Client: What does the starting design look like on its target, a cupin 2 conserved barrel domain-containing protein?

Target: MLRADYVRLFTDGFGESRFEDLDIALSPVDLAPPAGPLNVAQFLPATQSFWVGVPAGWAGEVPHPSPQRQIFVVVQGEFEVTASDGAVRLVGPGGVLLMEDTWGIGHSTRLTGNGGGLIFAVALGDVQ

Starting antibody Fv: VH: QVQLQESGPGLVKPSETLSLTCTVSGFSPSRDFVHWVRQAPGKGLEWLGVINSQGVAKYNTPFTSRLTISVDTSKNQFSLKLSSVTAADTAVYYCARLGPKLTRHWGQGTLVTVSS VL: EIVLTQSPDFQSVTPKEKVTITCRASQSVGSMLIWYQQKPDQSPKLLIKHSYELESGIPSRFSGSGSGTDFTLTINSLEAEDAATYYCQQNYSYPATFGQGTKLEIK

Computed backbone of the complex, before any changes:
Amino acid sequence: MLRADYVRLFTDGFGESRFEDLDIALSPVDLAPPAGPLNVAQFLPATQSFWVGVPAGWAGEVPHPSPQRQIFVVVQGEFEVTASDGAVRLVGPGGVLLMEDTWGIGHSTRLTGNGGGLIFAVALGDVQ
Amino acid sequence: QVQLQESGPGLVKPSETLSLTCTVSGFSPSRDFVHWVRQAPGKGLEWLGVINSQGVAKYNTPFTSRLTISVDTSKNQFSLKLSSVTAADTAVYYCARLGPKLTRHWGQGTLVTVSS
Amino acid sequence: EIVLTQSPDFQSVTPKEKVTITCRASQSVGSMLIWYQQKPDQSPKLLIKHSYELESGIPSRFSGSGSGTDFTLTINSLEAEDAATYYCQQNYSYPATFGQGTKLEIK
């Protein structure tokens, strides 16, 4: 069964940010016959999509929480994300982050290399 | 040596506001989280909420309409206010640092009795 | 919210015996489970964090295990001073709920 990997960044019950490495299973669907079936998973309800351009030298190294629940898909650049518990994830193009550290200490981010970064972002609603 | 000490009135009348202060020393409130936990006589521990040094608080669901947790970093103080109290709010109230590295620090607790 | 259910509520135990206390979470908390000891008229004392990490200064007869939803606290040769009430707490998400407690008494 095909699975899509993503990283969740969240705030635990004590205010520390933490990572979870997660995945979601995709199931075959006849989405566009006569084309062959595609593998699909419904993911998360969303409110708005937007682009984030990250300039070289951006000052993300001071810990900060995410401003809202959101999904980041890295399109360009490689990001070193550090949770407040000290854990680190390197996320490059094609990497998917679910950002749910909306309170507490938050995380810090370092854009590695010499260029800027580009992220496709999807805002999520509040948890019901 | 990390220390937390709860203080406030031991007796509060029904329908009034319970107000407590947690005075901290031996750590920086700017980087740590303070939790409030209570324990009714003969009962278990009940988590009330948490606050960081920037004043961002989270509350246990039953208390979201009645509970306010705040911080005054200039005085090294964290405060708890619980409005519209009843006898069910009679408990020992604790403040604590409940983080992964420093969760071992609890105040001694203060008994608050809600009675006419 | 995540409900923690401890078992047993109460146990009368003999010194030198092995004692096991369980904590079951209503949904997965990973390894983010904490154990406390509370003696009468005292504040809770941290024993174990992250399901298995013994806190500094806690005797090695205490150990913890488990992940996901099922967790245990073990005392591998009970001493008289271990008579207390034991609580689990999850810190996976707020509210950071506690179990209802397990009281151990010495026979």

Consultant: The structures and binding changes here are all computed, not measured. Numbering runs sequentially along each chain.

Target loop residue F14 sits among heavy-chain F33, H35 and L98 and light-chain I34, Q89, N91 and A96. Target W103 lies against heavy-chain V50 and K58 and light-chain Y94. Light-chain Y92 rests on target F10 and hydrogen-bonds to target R8 and E20.

Client: What does light-chain G30->R do?

Consultant: It is predicted to strengthen binding greatly, and becomes the working design. Glycine at this CDR-L1 position has no steady contact, whereas arginine forms a salt bridge with target E20. That pairing apparently outweighs the repulsion from nearby target R8.

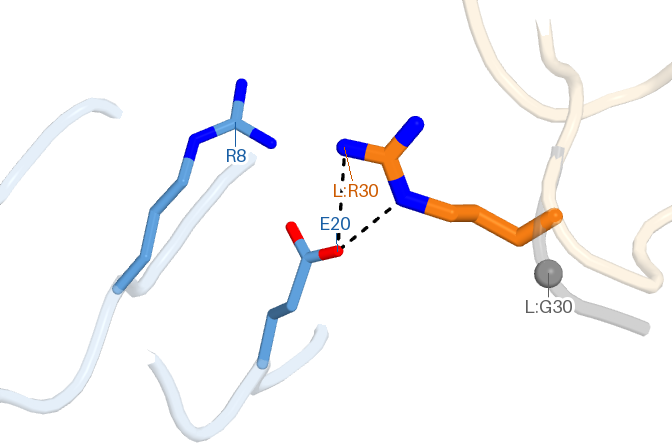
Light-chain G30->R near target R8 and E20, with the old side chain gray, the new orange and target residues blue. Only one of the repeated predictions is pictured each time, with dashes for its possible hydrogen bonds; the text follows the consensus of the predictions, so the two can differ.

Client: And light-chain M32->E, H50->W and Y92->H?

Consultant: The calculation strongly disfavors them, giving no reliable pose. In the working design, M32 lies against target D12 and R18, H50 grazes R18, and Y92 engages R8 and F10. Disturbing any of these could contribute.

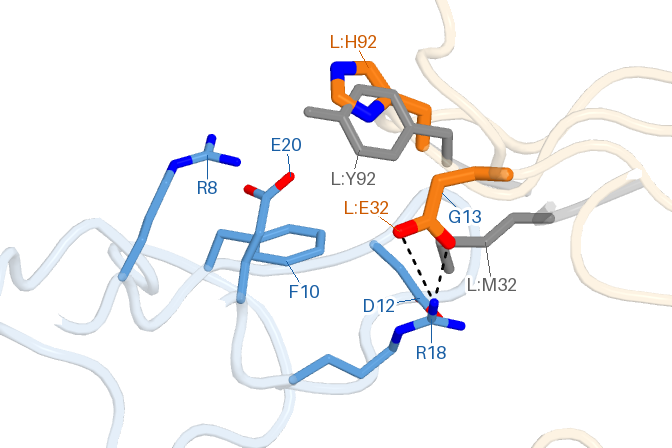
Light-chain Y92->H and M32->E with target R8, F10, D12 and R18.

Client: What about heavy-chain L102->Q with light-chain Y92->E?

Consultant: The predicted effect is strongly negative, and the pose is uncertain. L102 has no steady contact to lose, so removing the tyrosine ring from target F10 is the likelier cause.

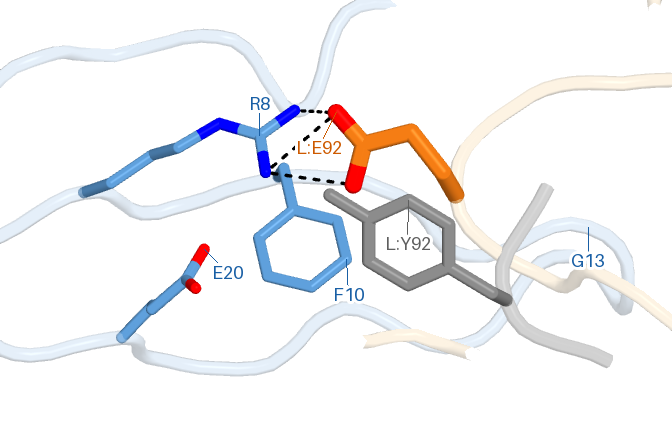
Light-chain Y92->E with target R8, F10 and E20.

Client: How does heavy-chain K58->N fare?

Consultant: It is predicted to weaken binding sharply, leaving no dependable pose. This CDR-H2 lysine lies against target W103, and asparagine may be too short to replace its hydrocarbon stem.

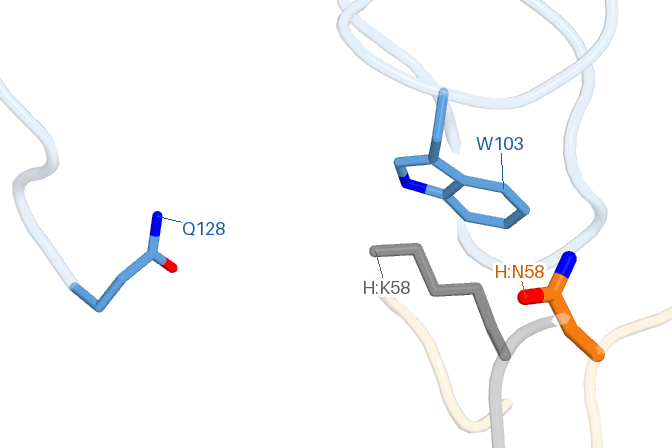
Heavy-chain K58->N with target W103 and Q128.

Client: And light-chain Y92->K with Y94->S?

Consultant: This CDR-L3 pair is disfavored by the calculation. Lysine still touches target F10, but replaces the hydrogen bond to R8 with a like charge beside it. Serine hardly reaches target W103, which the tyrosine lay against.

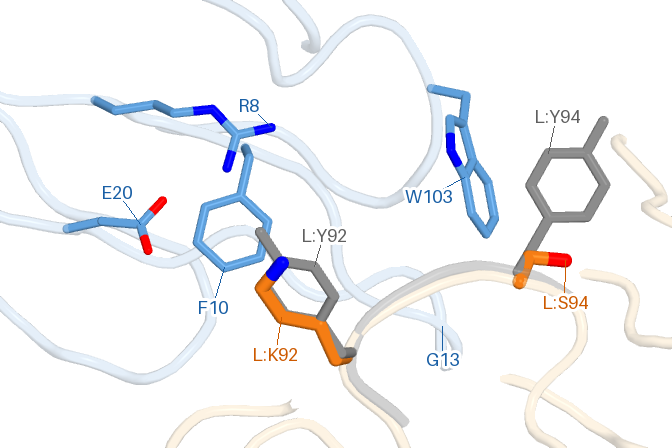
Light-chain Y92->K and Y94->S with target R8, F10 and W103.

Client: What of light-chain Y92->R with Y94->A?

Consultant: The predicted effect is negative. Arginine keeps contact with target F10 and pairs with E20, but also puts positive charge near R8, while alanine only grazes W103. New contacts elsewhere, including a salt bridge from heavy-chain R31 to target E16, apparently cannot compensate.

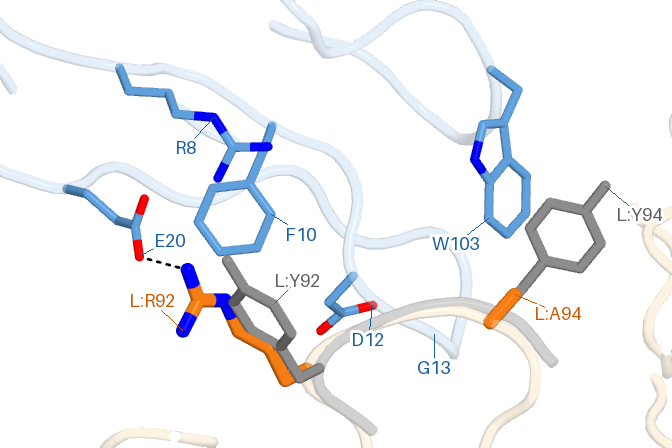
Light-chain Y92->R and Y94->A with target R8, F10, E20 and W103.

Client: Suppose a step combines heavy-chain N52->S and K58->V with light-chain N91->Q?

Consultant: It is strongly disfavored, with no trustworthy predicted pose. Beforehand, N52 brushes target G104, K58 meets W103, and N91 contacts G13 and F14. Losing K58 is a plausible cause, given its earlier replacement alone.

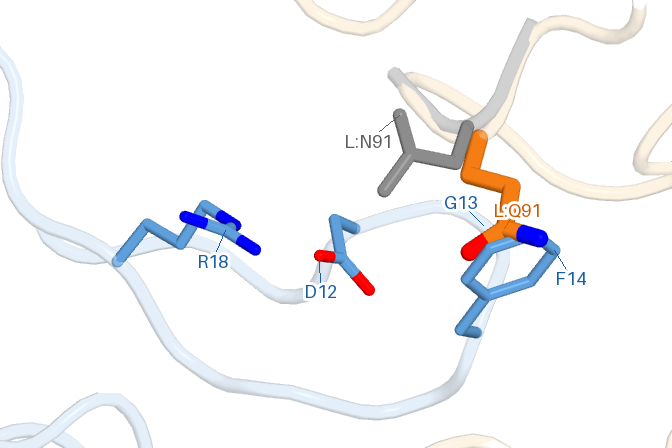
Light-chain N91->Q with target G13 and F14, the variant overlaid on the earlier design's pose.

Client: What does heavy-chain L98->F do?

Consultant: Predicted binding is about the same, so leucine stays. Both side chains contact target F14 from CDR-H3, and the ring brings no evident advantage.

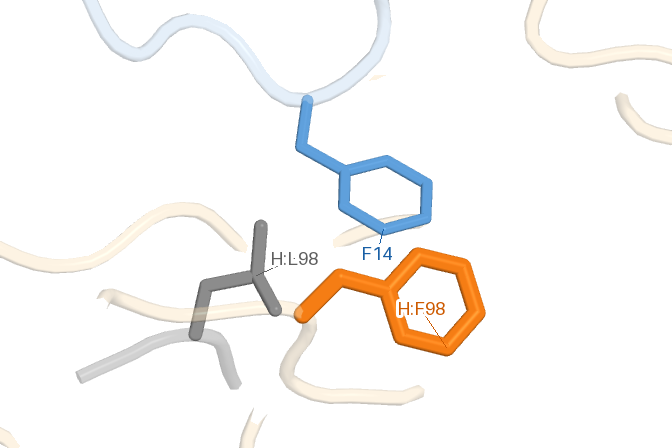
Heavy-chain L98->F with target F14.

Client: And heavy-chain F33->A?

Consultant: The calculation is essentially indifferent, and F33 stays. This CDR-H1 ring touches target G15, G104 and I105, while alanine merely grazes F14. The contacts do not explain why that loss costs so little.

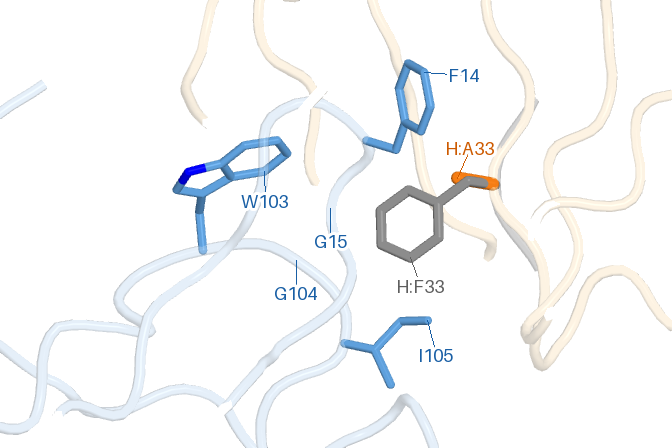
Heavy-chain F33->A with target F14, G15, G104 and I105.

Client: How about heavy-chain R104->H with light-chain M32->S and A96->V?

Consultant: Together they are predicted to weaken binding. Histidine keeps arginine's contact with target F14, and valine keeps alanine's with G13 and F14. Serine trades methionine's packing against target D12 and R18 for a hydrogen bond to R18, and light-chain Y94 loses target W103. Reduced packing may be responsible, but no change is isolated.

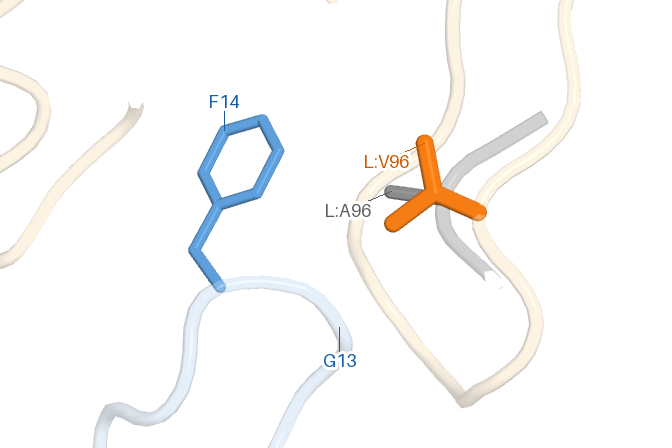
Light-chain A96->V with target G13 and F14.

Client: And heavy-chain K58->I with light-chain R30->N and Y92->H?

Consultant: The predicted effect is strongly negative, without a reliable pose. The step replaces partners of target W103, E20, R8 and F10 at once, so several losses probably add up.

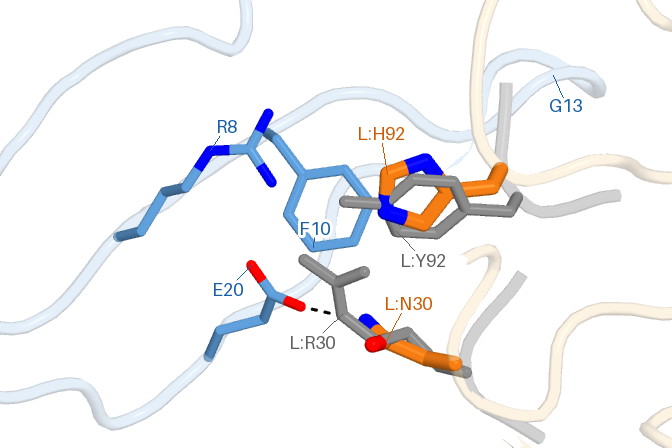
Light-chain Y92->H and R30->N with target R8, F10 and E20.

Client: What happens with heavy-chain F33->V plus light-chain S93->G and A96->R?

Consultant: The calculation heavily disfavors them, and the pose changes. Valine meets target F14 and W103 instead of G15, G104 and I105, while glycine loses serine's faint contact with D12 and G13. Arginine pairs with target E16, perhaps because it cannot fit alanine's space beside G13 and F14.

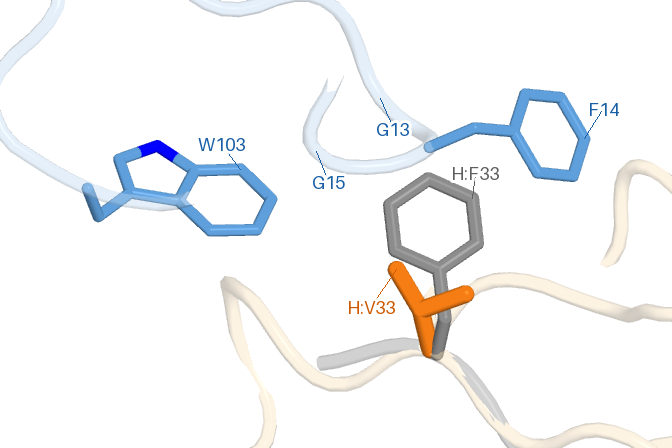
Heavy-chain F33->V with target F14, G15 and W103, the old binder overlaid on the new pose.

Client: And heavy-chain P100->K with light-chain N91->Y?

Consultant: This pair is predicted to strengthen binding, and both join the working design. Like asparagine, tyrosine makes a backbone-to-backbone hydrogen bond with target G13 and touches F14. Proline brushed target E16, while lysine has no steady contact. Aromatic packing against F14 may explain the gain, though neither change is tested alone.

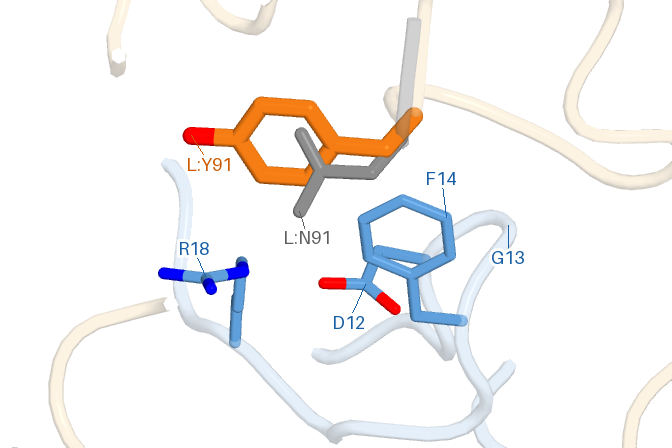
Light-chain N91->Y with target G13 and F14.

Client: What about heavy-chain R31->K, V50->Y and L98->V?

Consultant: The predicted effect is roughly neutral, so none is kept. Position 31 loses target I105, while 50 still meets W103 and 98 still meets F14. These positions may be tolerant, or the effects may cancel.

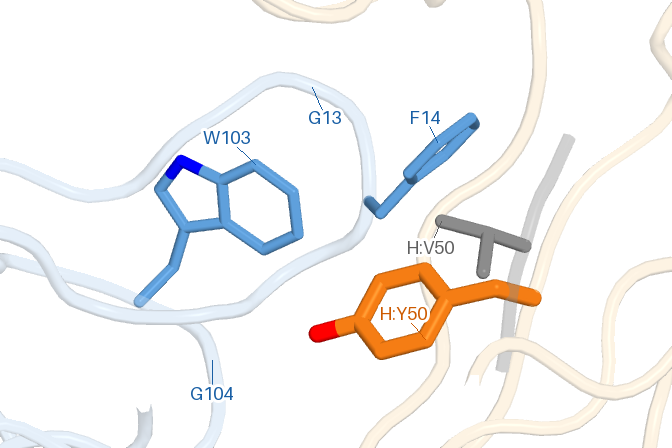
Heavy-chain V50->Y with target F14 and W103.

Client: And light-chain Y91->R with A96->R?

Consultant: They are predicted to weaken binding greatly, and the pose shifts. Both positions leave target G13 and F14, with R91 meeting I105 and R96 pairing with E16. Long, charged side chains seem poorly suited to this part of the F14 pocket.

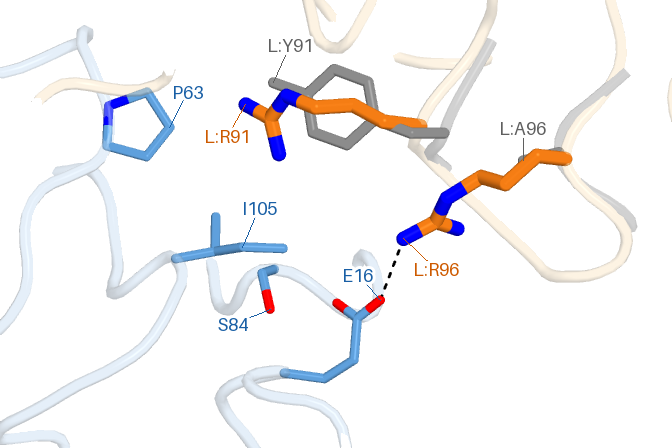
Light-chain Y91->R and A96->R with target E16 and I105, the old binder overlaid on the new pose.

Client: How do heavy-chain V50->P and R104->M fare with light-chain Y94->E?

Consultant: The calculation favors them, and all three enter the working design. Proline and glutamate preserve their predecessors' contact with target W103, while methionine gives up arginine's contact with F14. Heavy-chain V56 now touches target G104, but the contacts offer no clear explanation for the gain.

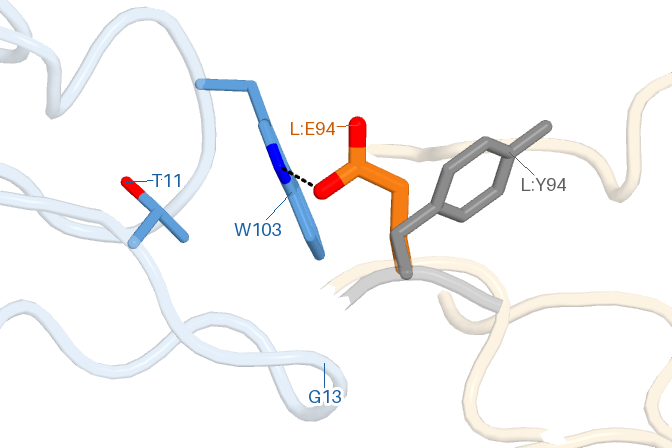
Light-chain Y94->E with target T11, G13 and W103.

Client: What does light-chain Y92->W do?

Consultant: It is predicted to weaken binding, so tyrosine stays. Tryptophan lies against target F10 and E20 but loses the hydrogen bond to R8, suggesting that an aromatic ring alone is not enough.

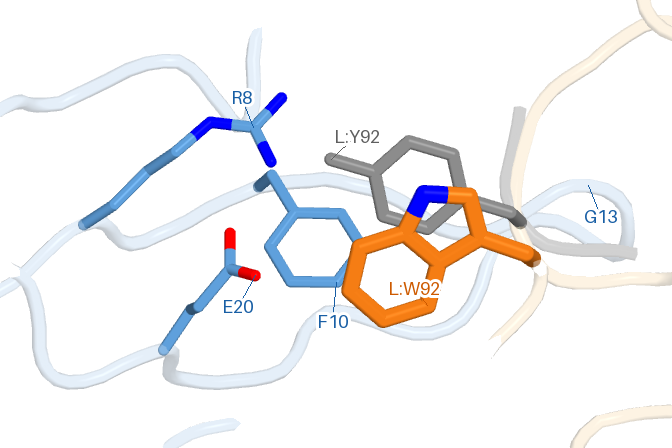
Light-chain Y92->W with target R8, F10 and E20.

Client: Which design ranks highest overall?

Consultant: The one carrying light-chain G30->R, N91->Y and Y94->E with heavy-chain V50->P, P100->K and R104->M. It is predicted to bind far more strongly than the start, with a confidently modelled interface.

Its sequence: VH: QVQLQESGPGLVKPSETLSLTCTVSGFSPSRDFVHWVRQAPGKGLEWLGPINSQGVAKYNTPFTSRLTISVDTSKNQFSLKLSSVTAADTAVYYCARLGKKLTMHWGQGTLVTVSS VL: EIVLTQSPDFQSVTPKEKVTITCRASQSVRSMLIWYQQKPDQSPKLLIKHSYELESGIPSRFSGSGSGTDFTLTINSLEAEDAATYYCQQYYSEPATFGQGTKLEIK

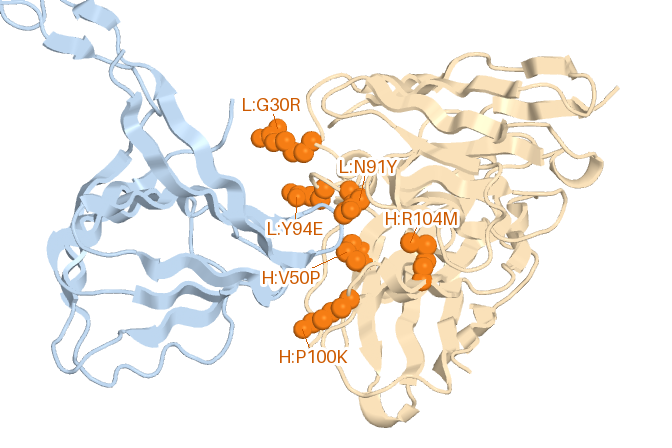
The whole final complex, with the target pale blue, the binder pale orange and side chains that differ from the start as orange spheres.

Client: So what does this target want from a binder?

Consultant: The predictions favor a largely hydrophobic pocket around target F14, with a small residue at light-chain 96 and a backbone hydrogen bond from light-chain 91, tyrosine in the best design, to target G13. On the target's strands, they favor light-chain R30 pairing with E20, and light-chain Y92 supplying both a ring for F10 and a hydrogen bond for R8. Against target W103, they favor the long side chain of heavy-chain K58. Heavy-chain 33, 50 and 98 appear more permissive.

They argue against replacing heavy-chain K58 or light-chain Y92, and against arginine at light-chain 91 or 96, although those arginines appear only alongside other changes. A new salt bridge is favored where it adds to the existing packing, and does not rescue variants that give that packing up.